Student: The target is an adaptor protein from an unclassified Nitrospirota bacterium, possibly one domain of it.
Target sequence: MPTEITTTGTDTGLDARVIVFNCECHTYQQVIALFCQYIPGMTSSKAFELAWEIDHDGEAVVFAGPLKQAEEIAAKLAGGGLRVAVQ
The binder is a nanobody, numbered sequentially along its chain.
Starting sequence: QVQLVESGGGLVQAGGSLRLSCAASGYSDEPSRVGWYRQAPGKERELVAGIVLSENILYYADSVKGRFTISRDNAKNTVYLQMNSLKPEDTAVYYCAAKDSEEYRETYWGQGTQVTVSS

This is the structural model for those sequences.
């Protein structure tokens, strides 16, 4: 018997979360620029607050929304060198 | 061992000014990321001002822009929060928090100083 079953499903609208982790590998200016460039609706003030949260708390949720959009954002942030996960 | 001590809080009338100080000691290097937070009764603690010295970045929450100024005296390893045009809504316990310049170190918090603004 197969040990794995592939299922095709419809996205039911549950939000995915893009999480960025602290790595001390970027400046605040670099992180703010990446967030403002790739996250819809991001402001520099909010981007600073997120960078501050990541720095001090180790991680922050930087986007919540449809899974496909979250995956696209995560890929762009990871392409900028950030440590990123989609959950 | 890192120690942060806030001072300068007190009772002031609306429209008045106070200067808070955050003196730091015990760092292996000078702290490079220092923030002022406040917490009013029944509310979450919020970041009101921050400084990232190595990048010359200053941050102010919208509610305090133009009224509060964060600064540092390098000679005394002290960060200040100048609070002008104070409003009753600014009443809170103010905390400073700093991160050691050494990577992956914890954020350290002071014990807080009360600011009360009467109408």
């Amino acid at each position: 018997m197969p040990t794995e079953i592939t299922t095709t499903g419809t996205d039911t609208g549950l939000d995915a979360r893009v999480i960025v982790f602290n790595c001390e590998c970027h400046t605040y200016q670099q992180v703010i620029a990446l967030f403002c460039q790739y996250i819809p609706g991001m402001t520099s003030s909010k981007a600073f607050e997120l960078a501050w949260e990541i720095d001090h708390d180790g991680e922050a949720v930087v986007f919540a929304g449809p899974l496909k959009q979250a995956e696209e954002i995560a890929a762009k942030l990871a392409g900028g060198g950030l440590r990123v996960a989609v959950q | 061992q890192v120690q942060l001590v806030e001072s300068g809080g007190g009772l002031v009338q609306a429209g008045g000014s106070l200067r808070l100080s955050c003196a730091a000691s015990g760092y292996s290097d000078e702290p490079s990321r220092v923030g002022w937070y406040r917490q009013a009764p029944g509310k979450e603690r919020e970041l009101v001002a921050g400084i990232v010295l190595s990048e010359n970045i200053l941050y102010y929450a919208d509610s305090v822009k133009g009224r509060f100024t964060i600064s540092r005296d390098n000679a005394k390893n002290t960060v200040y929060l100048q609070m002008n045009s104070l409003k009753p809504e600014d009443t809170a316990v103010y905390y400073c928090a700093a991160k050691d310049s050494e990577e992956y170190r914890e954020t350290y918090w002071g014990q807080g100083t009360q600011v009360t603004v009467s109408s």
Every structure and every binding effect discussed here is computed, not measured. The starting design is the first reference. Tell me what V34H, in CDR1, does to affinity for the target.

Tutor: It is predicted to leave it about unchanged, so the reference stays. Val34 only grazes the target's Trp52, and His34 does the same. With so little contact at stake, swapping a small hydrophobic side chain for a polar aromatic one probably has little to act on.

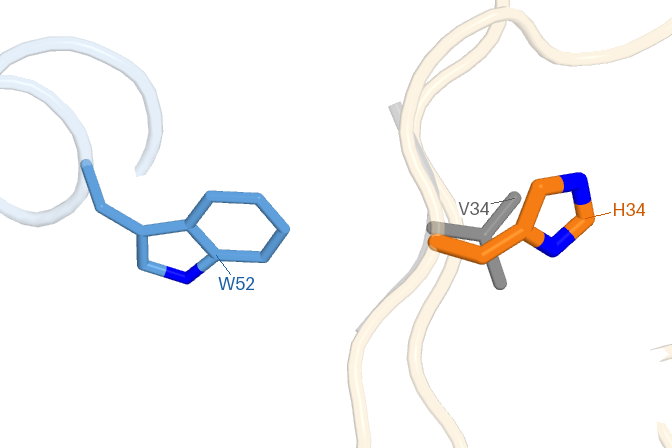
Close-up of V34H beside target Trp52, with the old side chain in gray, the new one in orange and the target's residues in blue. Each close-up shows one of several predicted models, with close polar atoms joined by dashes; only those that persist from model to model count as bonds in the text.

Student: Next, a variant with four changes: R33N and G35S in CDR1, E55D in CDR2 and Y104W in CDR3. Gain, loss, or wash?

Tutor: Loss, and a large one by prediction; the reference stands. In the reference, the binder's Arg33 packs on target Tyr28 and Asp55 and forms a salt bridge with Asp55. Glu55 packs on target Thr27 and Tyr28, and its side chain hydrogen-bonds to the backbone of Tyr28 and Gln29. Tyr104 packs on target Glu24, while Gly35 has only marginal contact with Trp52. The model can't place the variant reliably, so there are no new contacts to read. Asn33 is uncharged and can't replace the salt bridge, which may contribute, but the four changes can't be separated.

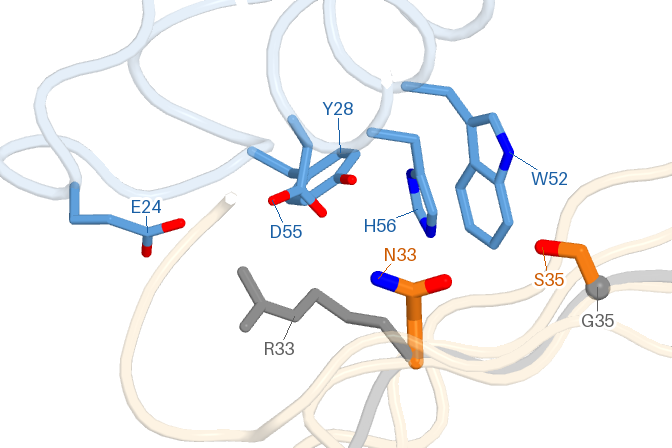
Close-up of R33N and G35S, with the variant laid onto the earlier design's pose, near target Glu24, Tyr28, Trp52, Asp55 and His56.

Student: How would you characterise the impact of T107N, in CDR3, on the bound state?

Tutor: The bound state is predicted to be essentially unaltered, and the reference is kept. Thr107 packs on the target's His56. Asn107 still does, and its side chain adds a hydrogen bond to the backbone of His56. Elsewhere, the binder's Arg33 gains packing on His56 but gives up Tyr28, Val52 gains Trp52, and Arg105 reaches Glu24. The extra contacts bring no predicted benefit, a reminder that counting them is not enough.

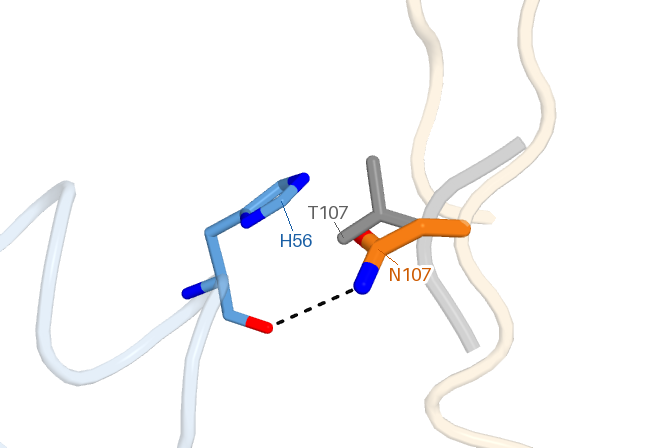
Close-up of T107N beside target His56.

Student: If we introduce R33T, G50N, E55R and T107K together, should we expect the binder to improve? Gly50 is in CDR2.

Tutor: No, expect a steep decline; the reference holds. Again the model offers no dependable placement. Thr33 lacks the charge that pairs with target Asp55, and Arg55 reverses the charge of a Glu whose side chain hydrogen-bonds to the backbone of target Tyr28 and Gln29. Either could plausibly hurt. Gly50 only brushes Trp52 and Thr107 packs on His56, but their replacements can't be cleared of blame.

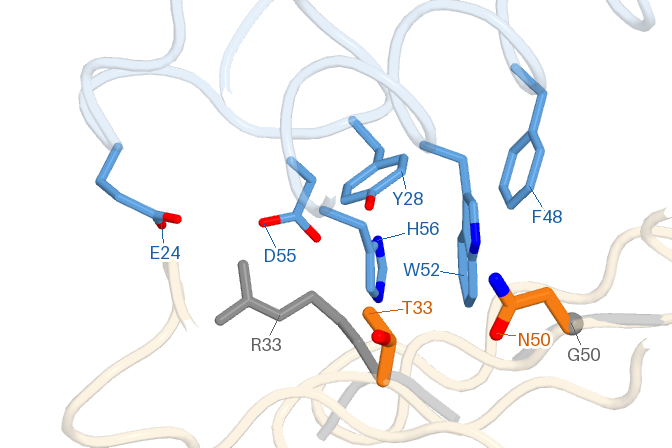
Close-up of R33T and G50N, with the variant laid onto the earlier design's pose, near target Glu24, Tyr28, Phe48, Trp52, Asp55 and His56.

Student: Tell me what Y59R, in CDR2, does to affinity.

Tutor: It is predicted to lower it sharply, so the reference is unchanged. Tyr59 packs on target Phe48 and Glu49 and hydrogen-bonds to Glu49. An Arg might look attractive beside the acidic Glu49, yet the model finds no trustworthy pose. A long, charged side chain may simply sit poorly near the hydrophobic Phe48.

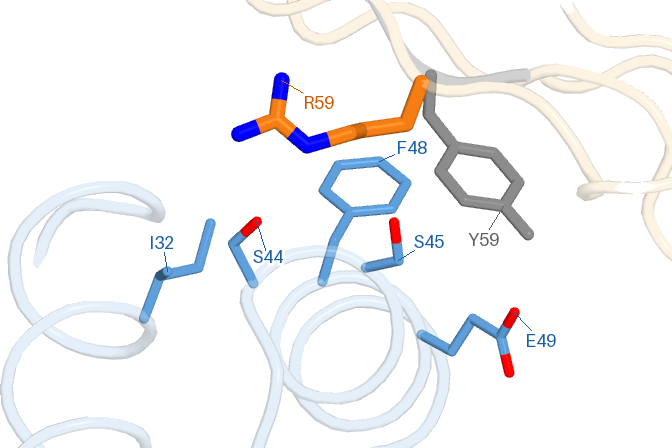
Close-up of Y59R near target Ile32, Ser44, Ser45, Phe48 and Glu49.

Student: Same position, Y59N. Gain, loss, or wash?

Tutor: Gain, and a large one by prediction. Asn59 is carried forward into the new reference. It gives up Glu49, but hydrogen-bonds to target Ser45 and packs on Ser45 and Phe48. A small, polar side chain plausibly suits that serine. The binder's Ile57 also gains packing on Tyr28. There are costs: Lys99 loses its hydrogen bond and salt bridge with Asp55, and Thr107 its packing on His56. The contacts therefore explain the size of the gain only in part.

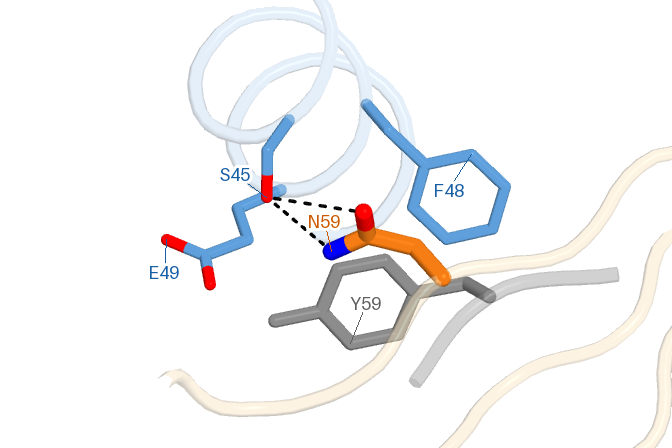
Close-up of Y59N near target Ser45, Phe48 and Glu49.

Student: On that reference, how would you characterise the impact of G35S, E55D, L58Q and T107L on the bound state? Leu58 is in CDR2.

Tutor: The bound state is predicted to be strongly destabilised, and the Asn59 reference stays. No clear pose emerges. Glu55 now packs on target Thr27, Tyr28 and Gln29 and keeps its side-chain hydrogen bonds to the backbone of the last two. Asp has the same charge but is shorter, so it may not reach as well. Gly35, Leu58 and Thr107 make only slight contacts, with Trp52, Phe48 and His56 respectively, and the cause remains shared among the four changes.

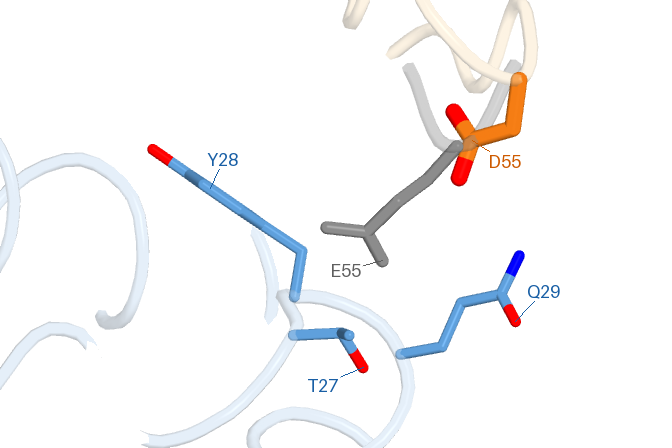
Close-up of E55D, with the variant laid onto the earlier design's pose, near target Thr27, Tyr28 and Gln29.

Student: If we introduce S32T and V34H in CDR1 with L53T and S54D in CDR2, should we expect improvement?

Tutor: Yes, a plain improvement is expected, and all four changes join Asn59 in the new reference. The contacts don't show why. Positions 32, 53 and 54 have no steady contact with the target before or after, and position 34 still just grazes Trp52. The only listed shift is in the binder's Arg33, which gains packing on His56 and loses packing on Asp55. V34H alone makes no real difference in the starting design, but that doesn't tell us which change matters here.

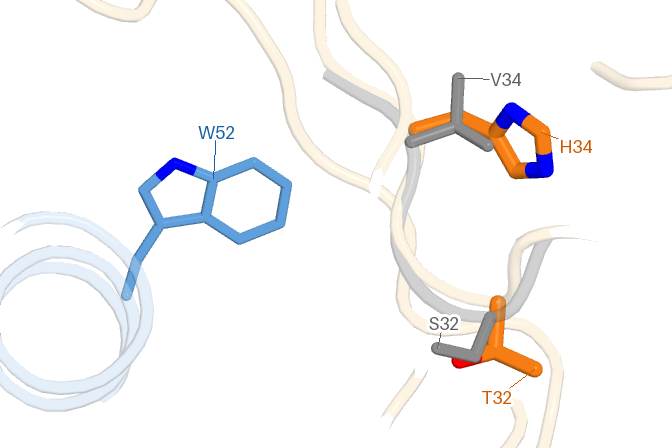
Close-up of V34H and S32T near target Trp52.

Student: Now H34Y, G35Y, E55M and K99R, the last in CDR3. What do they do to affinity?

Tutor: They are predicted to lower it greatly; the reference keeps its place. The model can't settle on a pose. Met55 has no charge and can't supply the hydrogen bonds that Glu55's side chain makes to the backbone of target Tyr28 and Gln29, which is one plausible reason. Lys99 forms a salt bridge with Asp55 and packs on His56; Arg keeps the positive charge, but its own effect isn't isolated. Positions 34 and 35 contact Trp52 only weakly before the change.

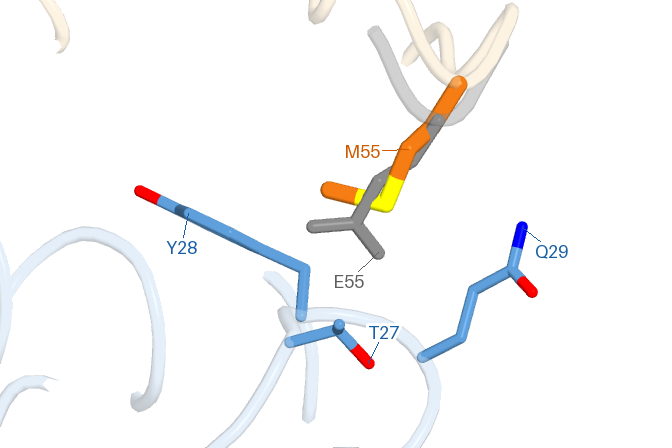
Close-up of E55M, with the variant laid onto the earlier design's pose, near target Thr27, Tyr28 and Gln29.

Student: H34M, L58I, N59Y and E103L, the last in CDR3: gain, loss, or wash?

Tutor: Loss, again large by prediction, so the reference remains. This time there is a pose to read. Asn59 hydrogen-bonds to target Ser45 through both its side chain and its backbone; Tyr59 loses those bonds and returns to Glu49, while still packing on Ser45 and Phe48. The binder's Lys65 also loses its hydrogen bond to Ser45, and Ile57 its packing on Tyr28. Leu103 drops the contact Glu103 has with Glu24, though those like charges sit close together anyway. Lys99 gains a hydrogen bond to the backbone of Asp55. Losing the Ser45 bonds fits the decline, but four changes share it.

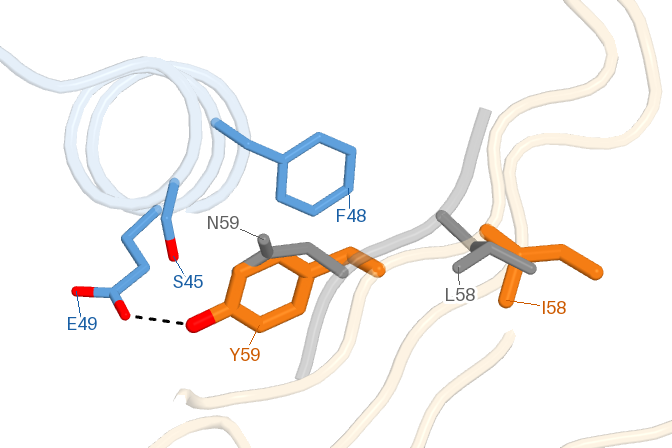
Close-up of N59Y and L58I near target Ser45, Phe48 and Glu49.

Student: How does T107I affect the bound state?

Tutor: It is predicted to leave it much as it was, and the reference stays. Thr107 hardly meets target His56, whereas Ile107 packs on it. The larger hydrophobic side chain finds a surface, but the prediction gives it no meaningful credit.

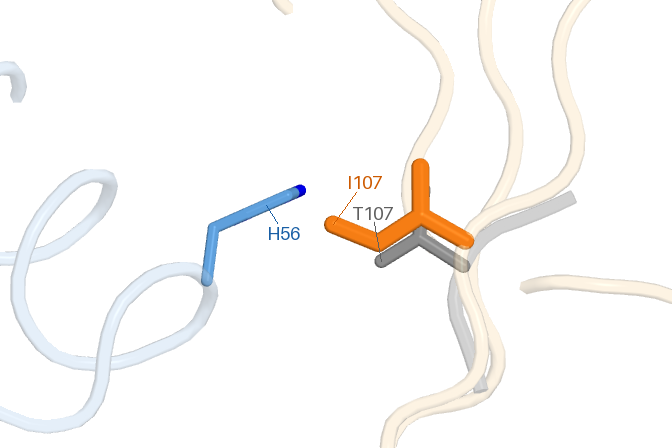
Close-up of T107I beside target His56.

Student: If we introduce V52S, in CDR2, should we expect the binder to improve?

Tutor: No, expect a severe decline; the reference is kept. Val52 packs on target Tyr28, Phe48 and Trp52, a cluster of aromatic residues. Ser is smaller and polar, so it probably fills that hydrophobic site poorly. The model gives no firm pose, and here a single change accounts for the whole predicted effect.

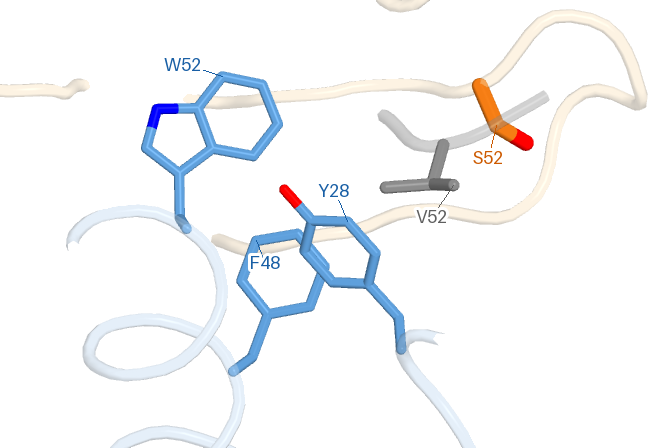
Close-up of V52S, with the variant laid onto the earlier design's pose, near target Tyr28, Phe48 and Trp52.

Student: And V52S with I57V, N59S and Y104Q? What happens to affinity?

Tutor: It is predicted to fall far, leaving the reference in place. V52S alone is already enough to produce a drop of this kind. With no reliable pose, the others can't be judged: Ile57 packs on target Tyr28, Gln29 and Phe48, Asn59 bonds to Ser45, and Tyr104 has only a faint contact with Glu24.

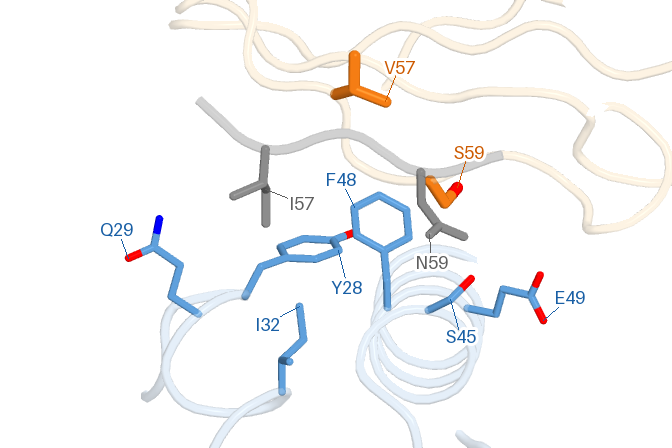
Close-up of N59S and I57V, with the variant laid onto the earlier design's pose, near target Tyr28, Gln29, Ile32, Ser45, Phe48 and Glu49.

Student: I57L by itself: gain, loss, or wash?

Tutor: Wash, by prediction, and the reference doesn't change. Leu57 keeps the packing on target Tyr28 and Gln29 but loses Phe48. Leu and Ile are similar in size and both hydrophobic, which probably explains the tolerance.

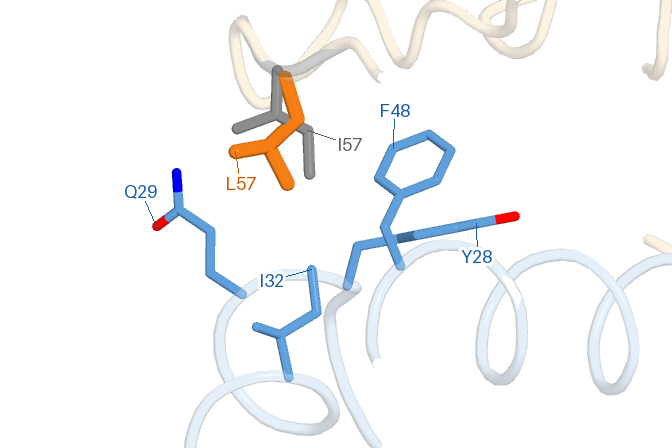
Close-up of I57L near target Tyr28, Gln29, Ile32 and Phe48.

Student: How would you characterise the impact of G50N, V52L, I57L and E103Y?

Tutor: The bound state is predicted to be badly destabilised; the reference stands. I57L is tolerated alone, so suspicion shifts to the other three or to the combination. Leu52 stays hydrophobic but is larger than Val, and may not fit among target Tyr28, Phe48 and Trp52. Gly50, which lightly touches Phe48 and Trp52, gains a bulkier side chain, and Glu103 loses its charge near Glu24. No usable pose separates these possibilities.

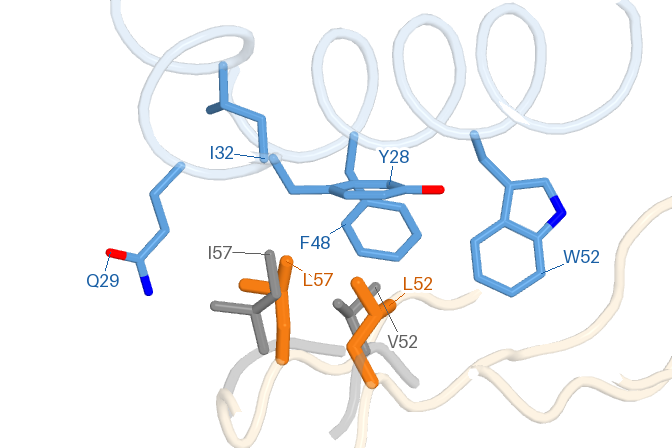
Close-up of I57L and V52L, with the variant laid onto the earlier design's pose, near target Tyr28, Gln29, Ile32, Phe48 and Trp52.

Student: Should we expect improvement from R33M, V52A, I57L and E103D?

Tutor: No, a marked decline is expected, and the reference is retained. Arg33 packs on target Tyr28, Trp52 and His56 and forms a salt bridge with Asp55; Met can't carry that charge. Ala52 is hydrophobic but smaller than Val, so it may leave the aromatic cluster underfilled. Asp103 keeps the negative charge near Glu24. The pose is unresolved, and the shares of blame are too.

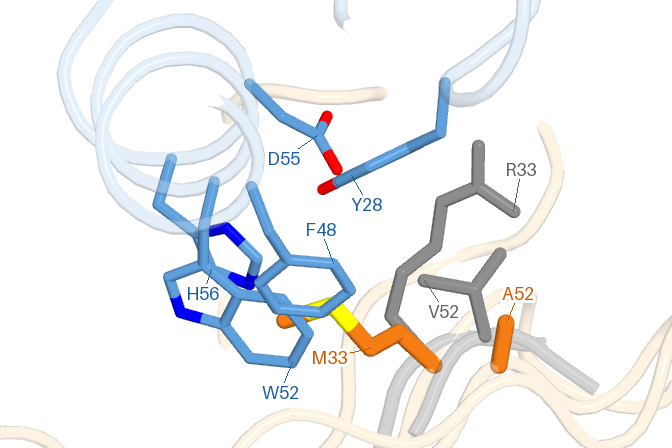
Close-up of R33M and V52A, with the variant laid onto the earlier design's pose, near target Tyr28, Phe48, Trp52, Asp55 and His56.

Student: Which design ends up as the overall best?

Tutor: The reference carrying S32T, V34H, L53T, S54D and Y59N. It is predicted to be far better than the start, with moderate confidence in its interface.
Final sequence: QVQLVESGGGLVQAGGSLRLSCAASGYSDEPTRHGWYRQAPGKERELVAGIVTDENILNYADSVKGRFTISRDNAKNTVYLQMNSLKPEDTAVYYCAAKDSEEYRETYWGQGTQVTVSS

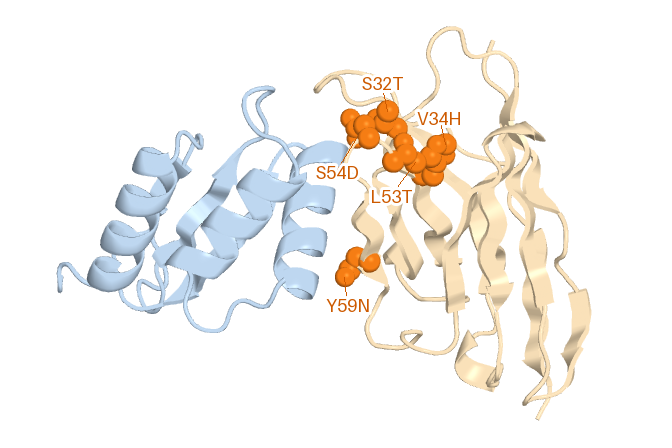
The whole final complex, with the target in pale blue, the binder in pale orange and the side chains that differ from the start as orange spheres.

Student: So what does this target want from a binder?

Tutor: The predictions favor a compact hydrophobic side chain at position 52, against target Tyr28, Phe48 and Trp52. Val serves best; Ser fails alone, and Ala and Leu appear only in failing combinations. Position 57 also wants a hydrophobic side chain, and Ile or Leu will do.

At position 59, they favor Asn, small and polar, beside Ser45 and Phe48. Arg is a poor choice there, and Tyr is weaker than Asn in the starting design.

Keep Arg33 for Asp55 and Glu55 for the backbone of Tyr28 and Gln29. Every variant that replaces either declines, though always alongside other changes, so that advice is strong but not proven. Lys99 offers a second positive charge for Asp55, with the same caution.

Position 107 is forgiving: Thr, Asn and Ile perform alike. Avoid judging a change by added contacts alone, since extra ones there bring no predicted gain, while the helpful set at 32, 34, 53 and 54 adds almost none.